Mutational analysis of a minibinder against transcription factor E

The target was transcription factor E from Candidatus Woesearchaeota.

Target sequence: MRVTESVITEVVEEVGGPEAVALIGILRKNRKKVSEFKLAALSDMDIKTVRNILYKLFHVNLVTYTRRKDRQKGWYIYSWIFNKKRVPDLYISLKHQKIEKLRGRLEKERTGQFYICPDLTLRMDFEHAMNFDFRCPECGKLLMPVENDKTISNIEAQVAELEKILAKVDKKQD

Starting binder sequence: GRLFETKEELARYFEFLGSRVSSPEGREAARLVRELPDVLSLARELDRALSAESDEEFARESRRALERLRELARRQ

Predicted complex (target, then binder):
């Protein structure tokens, strides 16, 4: 697949949030050795925040590092590198994970019965509603059954769109 | 968050710390965290390492956190 700016941003934001997008931007603009301290300075984030984001990105191999021993001090110095080659596989994997999650939700919606408070503040399944004797725990009014056809249709549409995206990616693989 | 979510997150952090030594050490650290029944005491050691202001401090605090993890594993 073609690795566009949009694809990179989407993958990075999904893994580490908008702050991760900022850090990856810095790594991509600074093609030389970039330490976590330089990342913190350039992004105006504290070092703990930078490290938290780096561990999330490292866990999925979106970043790697190199290390060298400081000849004067004897400890290691680490430099971080964005792993662009990982992006296509991770993009596909994240889409599959979302489909799996949505299909699980879809099964629950297709087989379950749902109830709402008349004031439309709470939605719960049959088992949960039974635990409250079919009365809203906030206002005490009798819960009303709700048709979930719109919810099911919305989930089905989301799954169909993701499958369409994946089908396009599969056509472009070599 | 939930204990399982907290334990798994701690395992990933310790993997990160150990991997800066070697990949096998990172994997072993994560394994130990996941096997331990009580990992709350490790949060403070982890926080000190992640808050380090220099490479020297990070190396020192990471080593301390990993050794504490190994000590807890021997006692459990």
């Amino acid at each position: 697949m073609r690795v566009t700016e949009s694809v990179i941003t989407e993958v990075v934001e999904e893994v580490g949030g908008p702050e991760a997008v900022a850090l990856i931007g810095i790594l991509r603009k600074n093609r030389k050795k970039v330490s976590e301290f330089k990342l913190a300075a350039l992004s105006d984030m504290d070092i703990k925040t930078v490290r938290n984001i780096l561990y999330k990105l490292f866990h999925v191999n979106l970043v790697t590092y190199t290390r060298r021993k400081d000849r004067q001090k004897g400890w290691y110095i680490y430099s971080w590198i964005f792993n662009k080659k990982r992006v296509p596989d991770l993009y596909i994997s994240l889409k599959h994970q979302k489909i799996e999650k949505l299909r699980g939700r879809l099964e629950k919606e297709r087989t379950g019965q749902f109830y709402i408070c008349p004031d439309l503040t709470l939605r719960m399944d049959f088992e949960h509603a039974m635990n409250f004797d079919f009365r809203c725990p906030e206002c005490g009014k009798l819960l009303m059954p709700v048709e979930n056809d719109k919810t099911i249709s919305n989930i089905e549409a989301q799954v169909a769109e993701l499958e369409k995206i994946l089908a396009k990616v599969d056509k472009k693989q070599d | 968050g939930r204990l399982f979510e907290t334990k798994e997150e701690l395992a990933r952090y310790f993997e990160f710390l150990g991997s800066r030594v070697s990949s096998p050490e990172g994997r072993e650290a994560a394994r130990l965290v996941r096997e331990l029944p009580d990992v709350l005491s490790l949060a403070r050691e982890l926080d000190r390492a992640l808050s380090a202001e220099s490479d020297e401090e990070f190396a020192r605090e990471s080593r301390r956190a990993l050794e504490r993890l190994r000590e807890l594993a021997r006692r459990q």

All structures and binding effects described here were predicted by computation, and none was measured in the laboratory.

1. Y13L rendered the binder more potent in the prediction. In the binder's first helix, Tyr13 had hydrogen-bonded to target Asn52 and rested against both Asn52 and Tyr55. Leucine kept only the packing on Tyr55, while binder Phe16 gained a contact with target Leu54. The tyrosine's hydrogen bond was therefore dispensable, and a less bulky side chain may have let the helix sit more snugly. This variant became the parent sequence.

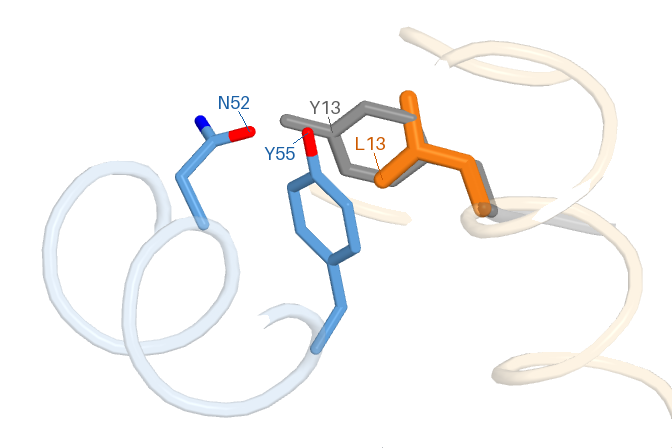
Y13L beside target Asn52 and Tyr55, with the old side chain in gray, the new one in orange and target residues in blue. Here and below, any dashes link polar atoms that lie close in one sampled model; the description keeps to bonds found in a majority of the models.

2. When the binder carried R12N+L50M, its predicted affinity rose. Asn12, in the first helix, reproduced the arginine's packing on target Tyr55 and His59 and its hydrogen bond to His59. Met50, in the third helix, likewise kept the leucine's packing and backbone hydrogen bond with target Arg51. The gains appeared at the binder's N-terminus, where Arg2 formed a backbone hydrogen bond with target Asn52, and Leu3 packed against Asn52 and made a backbone hydrogen bond with Tyr55. Neither mutation could be credited separately, and both were carried into the parent sequence.

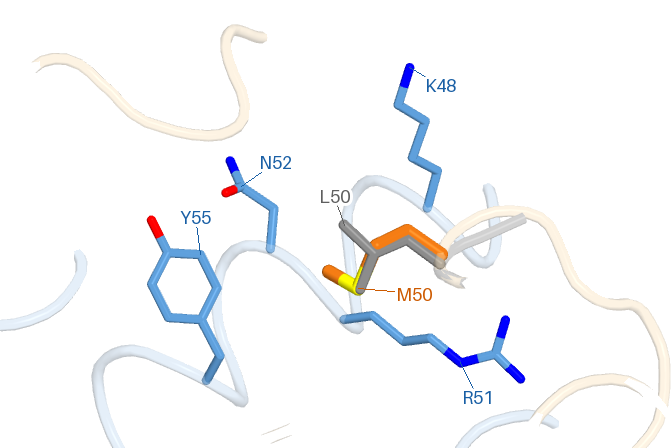
L50M with target Lys48, Arg51, Asn52 and Tyr55.

3. For R20Q, the prediction was greatly reduced binding. Arg20, in the binder's first helix, had formed a salt bridge with target Glu36 and engaged Tyr78 through packing and a backbone hydrogen bond, despite lying near the like charge of target Arg51. The variant could not be placed reliably on the target. Glutamine is shorter and uncharged, so loss of the salt bridge was a plausible cause. Arg20 was retained.

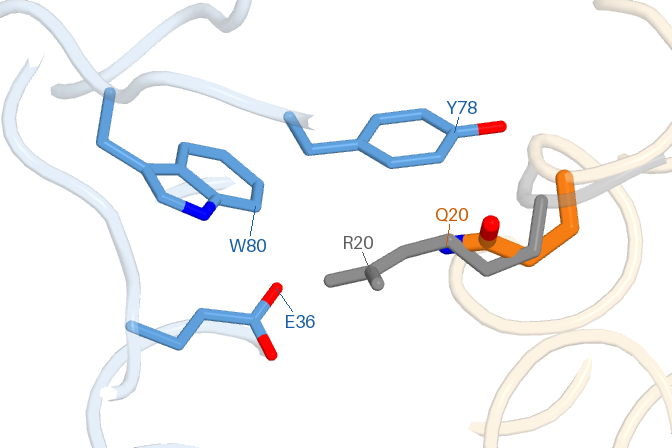
R20Q, superimposed on the parent pose, with target Glu36, Tyr78 and Trp80.

4. S19Y, within the binder's first helix, strongly disfavored binding in the model. Ser19 had nestled against target Phe58 and Tyr65, with a backbone hydrogen bond to the latter, and tyrosine preserved only that bond. Binder Arg2 and Leu3 also lost contacts around target Lys48 and Asn52, although Met50 reached Asn52 and Asp55 reached Ile77. The ring apparently found no useful packing in this sequence context, and the mutation was set aside.

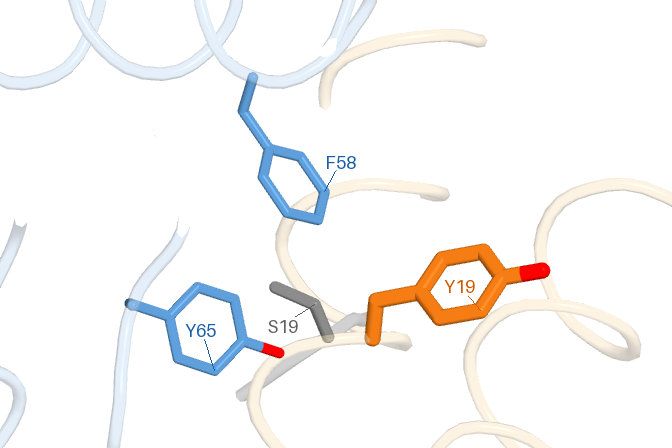
S19Y with target Phe58 and Tyr65.

5. Evaluation of E8P suggested much poorer binding. Binder Glu8 had only grazed target His59, and proline made no lasting contact. The N-terminal contacts with target Lys48 and Asn52 were lost, while binder Met50 and Asp55 picked up Asn52 and Trp75, respectively. Proline lacks the amide hydrogen used in helical hydrogen bonding, so a disturbance of the first helix seemed a likelier cause than the loss of so slight a contact. The parent sequence stood.

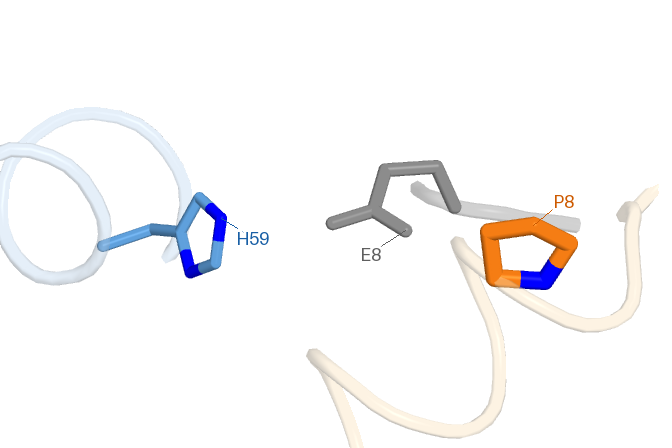
E8P near target His59.

6. D47Y left the design a weaker predicted binder. Asp47, in the binder's third helix, had formed a salt bridge with target Lys48. Tyrosine lay against the same lysine, and binder Gly1 gained a backbone hydrogen bond to it, but neither evidently made up for the lost charge pairing. Asp47 was kept.

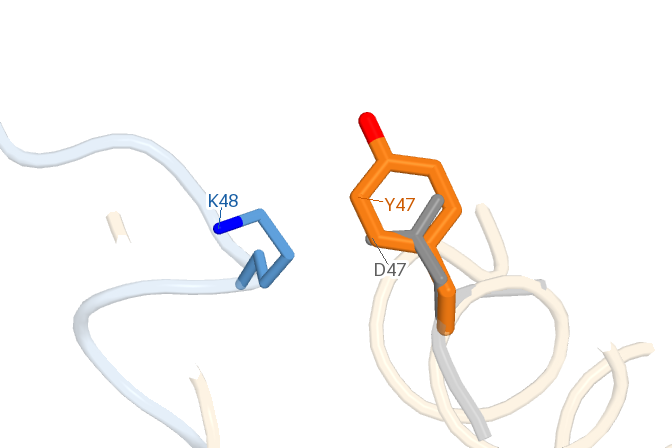
D47Y beside target Lys48.

7. E9G+L13I rendered the binder far less potent in the prediction. Glu9 had by then only brushed target Tyr55, and glycine held no contact, whereas Ile13 packed on Tyr55 as leucine had. Binder Asn12 lost its hydrogen bond to target His59, and Arg2 and Leu3 lost their backbone hydrogen bonds, although Met50 gained packing on Asn52. Glycine and β-branched isoleucine both suit helices less well than the residues they replaced, so either could have unsettled the first helix. Neither was adopted.

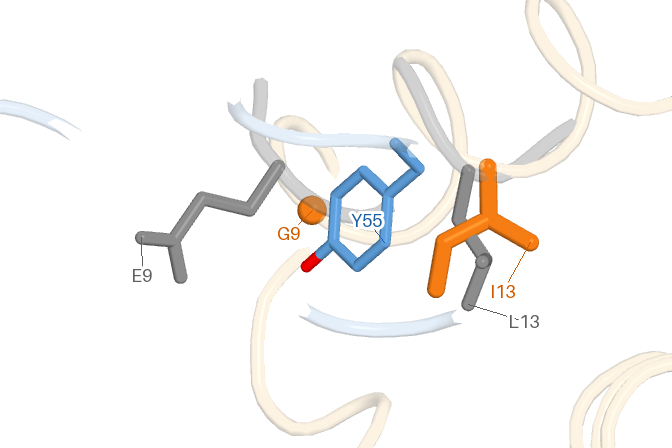
E9G+L13I with target Tyr55.

8. With R20S, the binder's predicted affinity fell sharply. Serine retained the backbone hydrogen bond to target Tyr78 but lost the packing on that ring and the salt bridge to Glu36. Along the same helix, Asn12 no longer packed on target His59, nor Phe16 on Leu54, and Leu3 lost its backbone bond to Tyr55. New contacts with target Arg67 and Ile77 did not compensate. The value of position 20 thus appeared to lie in its side chain, and the parent sequence was unchanged.

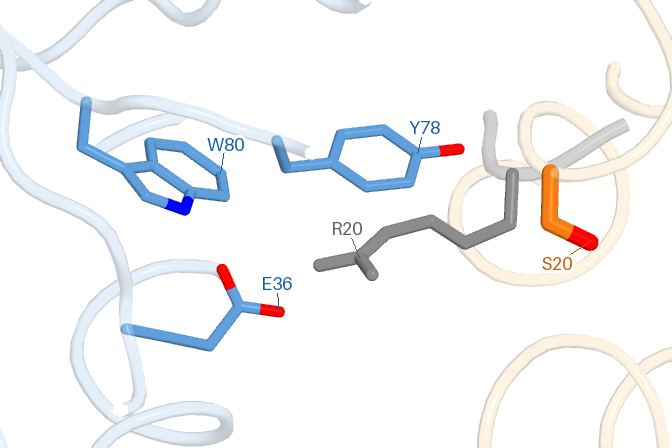
R20S with target Glu36, Tyr78 and Trp80.

9. S19K+F58I was predicted to reduce binding severely, and yielded no dependable model of the complex. Binder Ser19 had contacted target Phe58 and Tyr65, while the binder's own Phe58, in its fourth helix, had lain against target Arg51. Lysine may have been unwelcome near target Arg67, and isoleucine lacks the aromatic face that pairs well with arginine. The two effects could not be separated, and both mutations were discarded.

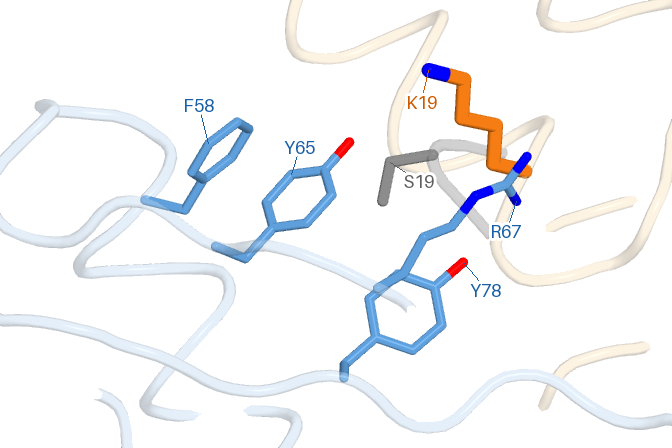
S19K with target Phe58, Tyr65, Arg67 and Tyr78.

10. N12S, within the binding face of the first helix, strongly disfavored predicted binding. Serine nevertheless kept the asparagine's packing on target Tyr55 and His59 and its hydrogen bond to His59. Elsewhere, binder Arg2 and Leu3 released their contacts with target Lys48 and Asn52, while Met50 gained Asn52 and Asp55 gained Trp75. These contacts did not clearly account for so large a decline. Asn12 remained.

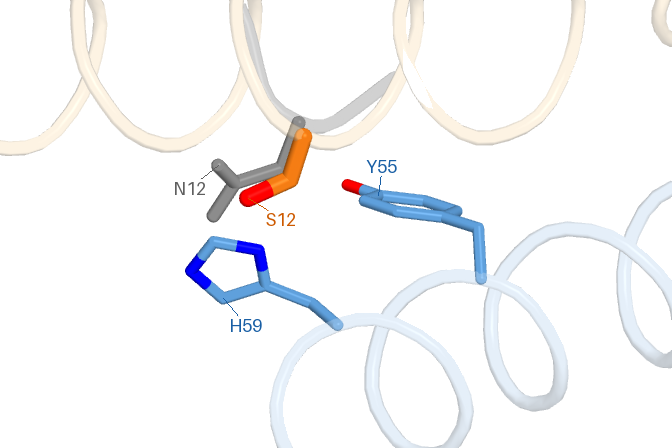
N12S with target Tyr55 and His59.

11. Evaluation of F4Q+E56K suggested poorer binding. Phe4, in the binder's N-terminal loop, had been in marginal contact with target Tyr55, which glutamine did not sustain. In the fourth helix, Lys56 packed on target Trp75 just as glutamate had. Binder Arg2 and Leu3 again left target Lys48 and Asn52, and Met50 reached Asn52. Either the missing ring or the reversed charge could have been responsible, and the pair was not carried forward.

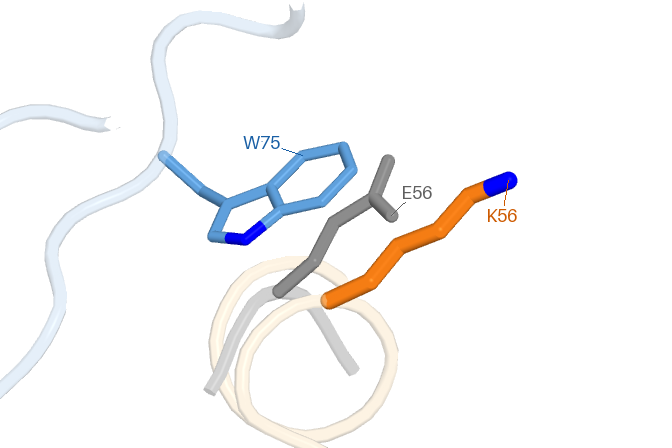
E56K beside target Trp75.

12. R2Q+V21P left the design a much weaker predicted binder, with no well-defined position on the target. Binder Arg2 had made a backbone hydrogen bond with target Asn52, and Val21 had lightly touched target Arg67. Glutamine could in principle keep a backbone bond, whereas proline might distort the end of the first helix, directly beside Arg20. That explanation remained untested because the mutations came together. Both were dropped.

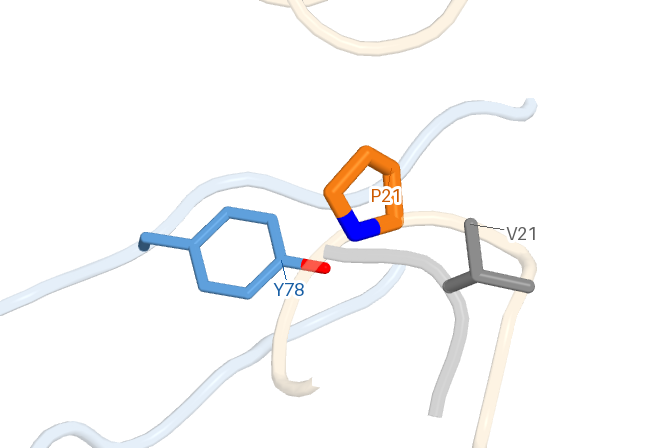
V21P, superimposed on the parent pose, near target Tyr78.

13. E15S+E53Y rendered the binder less potent in the prediction. Glu15, in the first helix, had skimmed target His59, and serine lost even that contact. Tyr53, in the loop before the fourth helix, touched target Phe37 no more firmly than glutamate had, so no substantial aromatic packing arose. Binder Arg20 gained packing on target Tyr65. The contacts offered little explanation for the decline, and the parent sequence was retained.

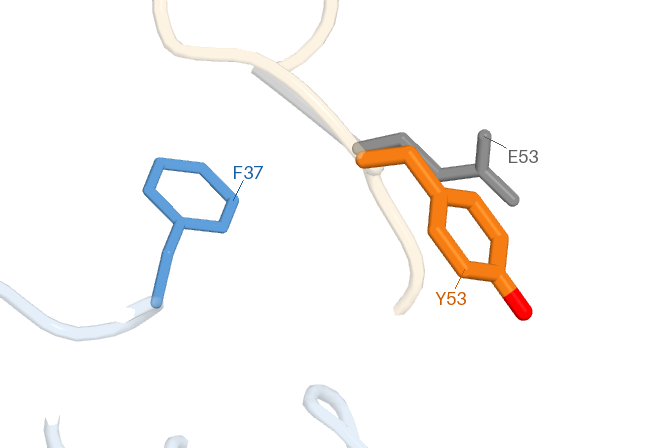
E53Y near target Phe37.

14. When the binder carried R20E, its predicted affinity dropped steeply and no reliable binding mode emerged. The mutation put a negative charge where arginine had paired with target Glu36 and packed on Tyr78, probably turning attraction into repulsion. Removing the like-charge encounter with target Arg51 evidently did not offset this. Arg20 again stayed.

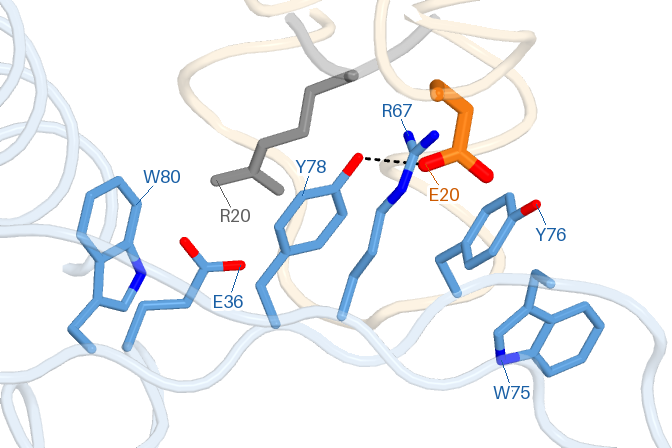
R20E with target Glu36, Arg67, Trp75, Tyr76, Tyr78 and Trp80.

15. The prediction for S19A+M50Q was markedly reduced binding, without a credible pose. Binder Ser19 had sat against target Phe58 and Tyr65, and Met50 against target Arg51. Alanine removed the serine's hydroxyl, while glutamine put a polar amide where both leucine and methionine had provided nonpolar packing. Either change might have mattered, and neither entered the parent sequence.

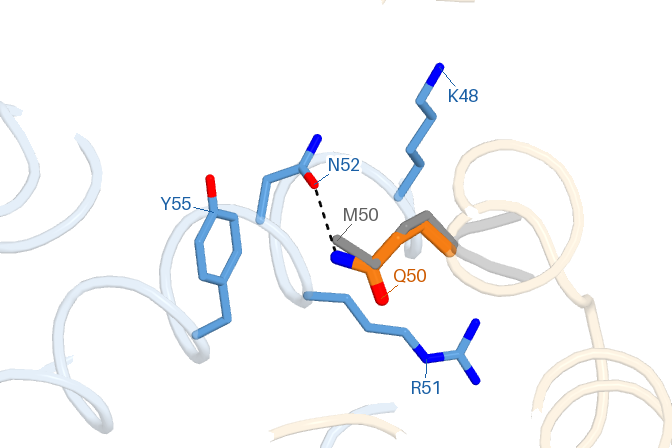
M50Q with target Lys48, Arg51, Asn52 and Tyr55.

16. R20A+E56L, within the binding region, heavily disfavored predicted binding and gave no trustworthy complex. Alanine could not replace the salt bridge from binder Arg20 to target Glu36, and leucine supplanted the glutamate that had rested on target Trp75. The earlier substitutions at position 20 suggested that losing arginine could suffice to explain the result, leaving the effect of Leu56 unknown. The pair was rejected.

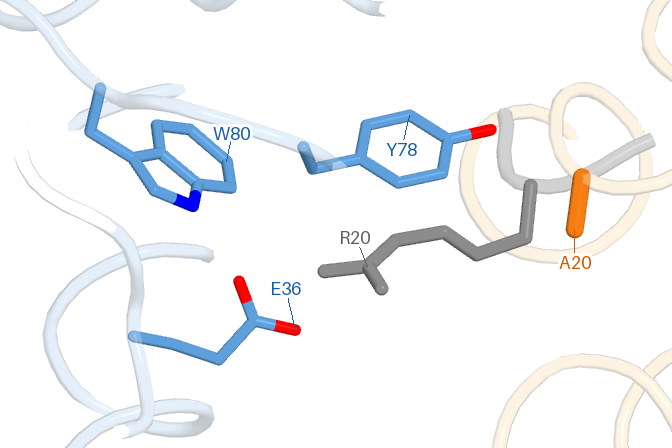
R20A with target Glu36, Tyr78 and Trp80.

17. Evaluation of S54I+D55N suggested far poorer binding, and the variant's placement was uncertain. Binder Ser54, in the loop, had only light contact with target Phe37 and Arg51, while Asp55, opening the fourth helix, had lain near the like-charged target Glu36. Asparagine should have eased that repulsion, so the contacts did not explain the loss. Serine often caps the start of a helix, a role that isoleucine could not fill, but this remained conjecture. The parent sequence was kept.

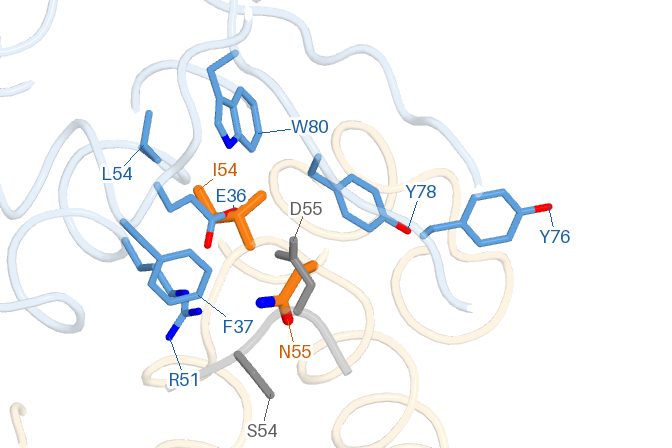
S54I+D55N, superimposed on the parent pose, with nearby target residues including Glu36, Phe37 and Arg51.

18. L13K+S19Y left the design a stronger predicted binder. Lys13 kept the leucine's packing on target Tyr55 and added a hydrogen bond to Asn52, as suits a long aliphatic chain with a polar tip. Tyr19 kept the backbone hydrogen bond to target Tyr65 and, unlike in trial 4, packed on target Phe58. The serine's packing on Tyr65 was lost, but binder Arg20 gained packing and a backbone hydrogen bond there, and Met50 reached target Asn52. The N-terminal contacts with Lys48 and Asn52 disappeared, indicating that they were not essential. Since S19Y alone had fared badly, Lys13 made the difference in that background, although whether Tyr19 then added anything was not tested. Both mutations were carried forward.

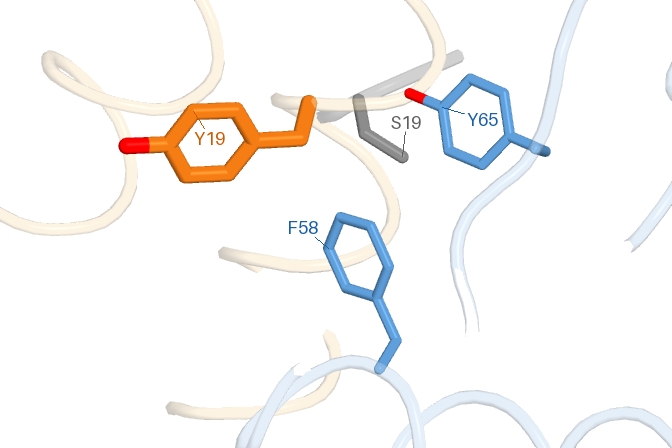
S19Y with target Phe58 and Tyr65.

The design from trial 18 was the best overall. It differed from the start by R12N+Y13K+S19Y+L50M and was predicted to bind far better, with a confidently modelled interface.

Final binder sequence: GRLFETKEELANKFEFLGYRVSSPEGREAARLVRELPDVLSLARELDRAMSAESDEEFARESRRALERLRELARRQ

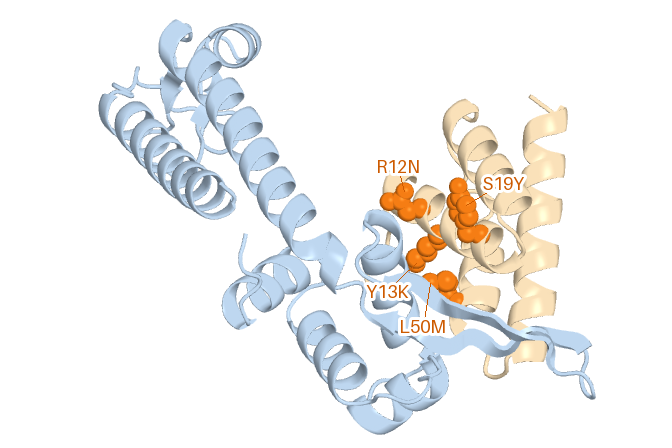
The final complex, with the target in pale blue, the binder in pale orange and side chains differing from the start as orange spheres.

For this target, the predictions favored an interface carried mainly by the binder's first helix. The clearest preference was for arginine at position 20, long and positively charged enough to pair with target Glu36 while packing on Tyr65, Tyr78 and Trp80. Binder Phe16, never varied, supplied an aromatic ring to the hydrophobic patch of target Leu54, Tyr55, Phe58 and Trp80. Position 13 did well with leucine or, alongside Tyr19, with lysine, both unbranched at the β-carbon and able to lie on target Tyr55. Asparagine was preferred to serine at position 12, against target Tyr55 and His59. Position 19 accommodated serine, but tyrosine was favorable only in the company of Lys13.

Beyond that helix, the predictions favored an acidic residue at position 47 opposite target Lys48. They were also consistent with a nonpolar residue at 50 and an aromatic one at 58, both against target Arg51, though these positions were changed only in pairs. They argued against replacing Arg20, trading the Asp47 salt bridge for aromatic packing, or introducing proline, and possibly glycine, into the first helix. Even residues that hardly touched the target could not be assumed free to change.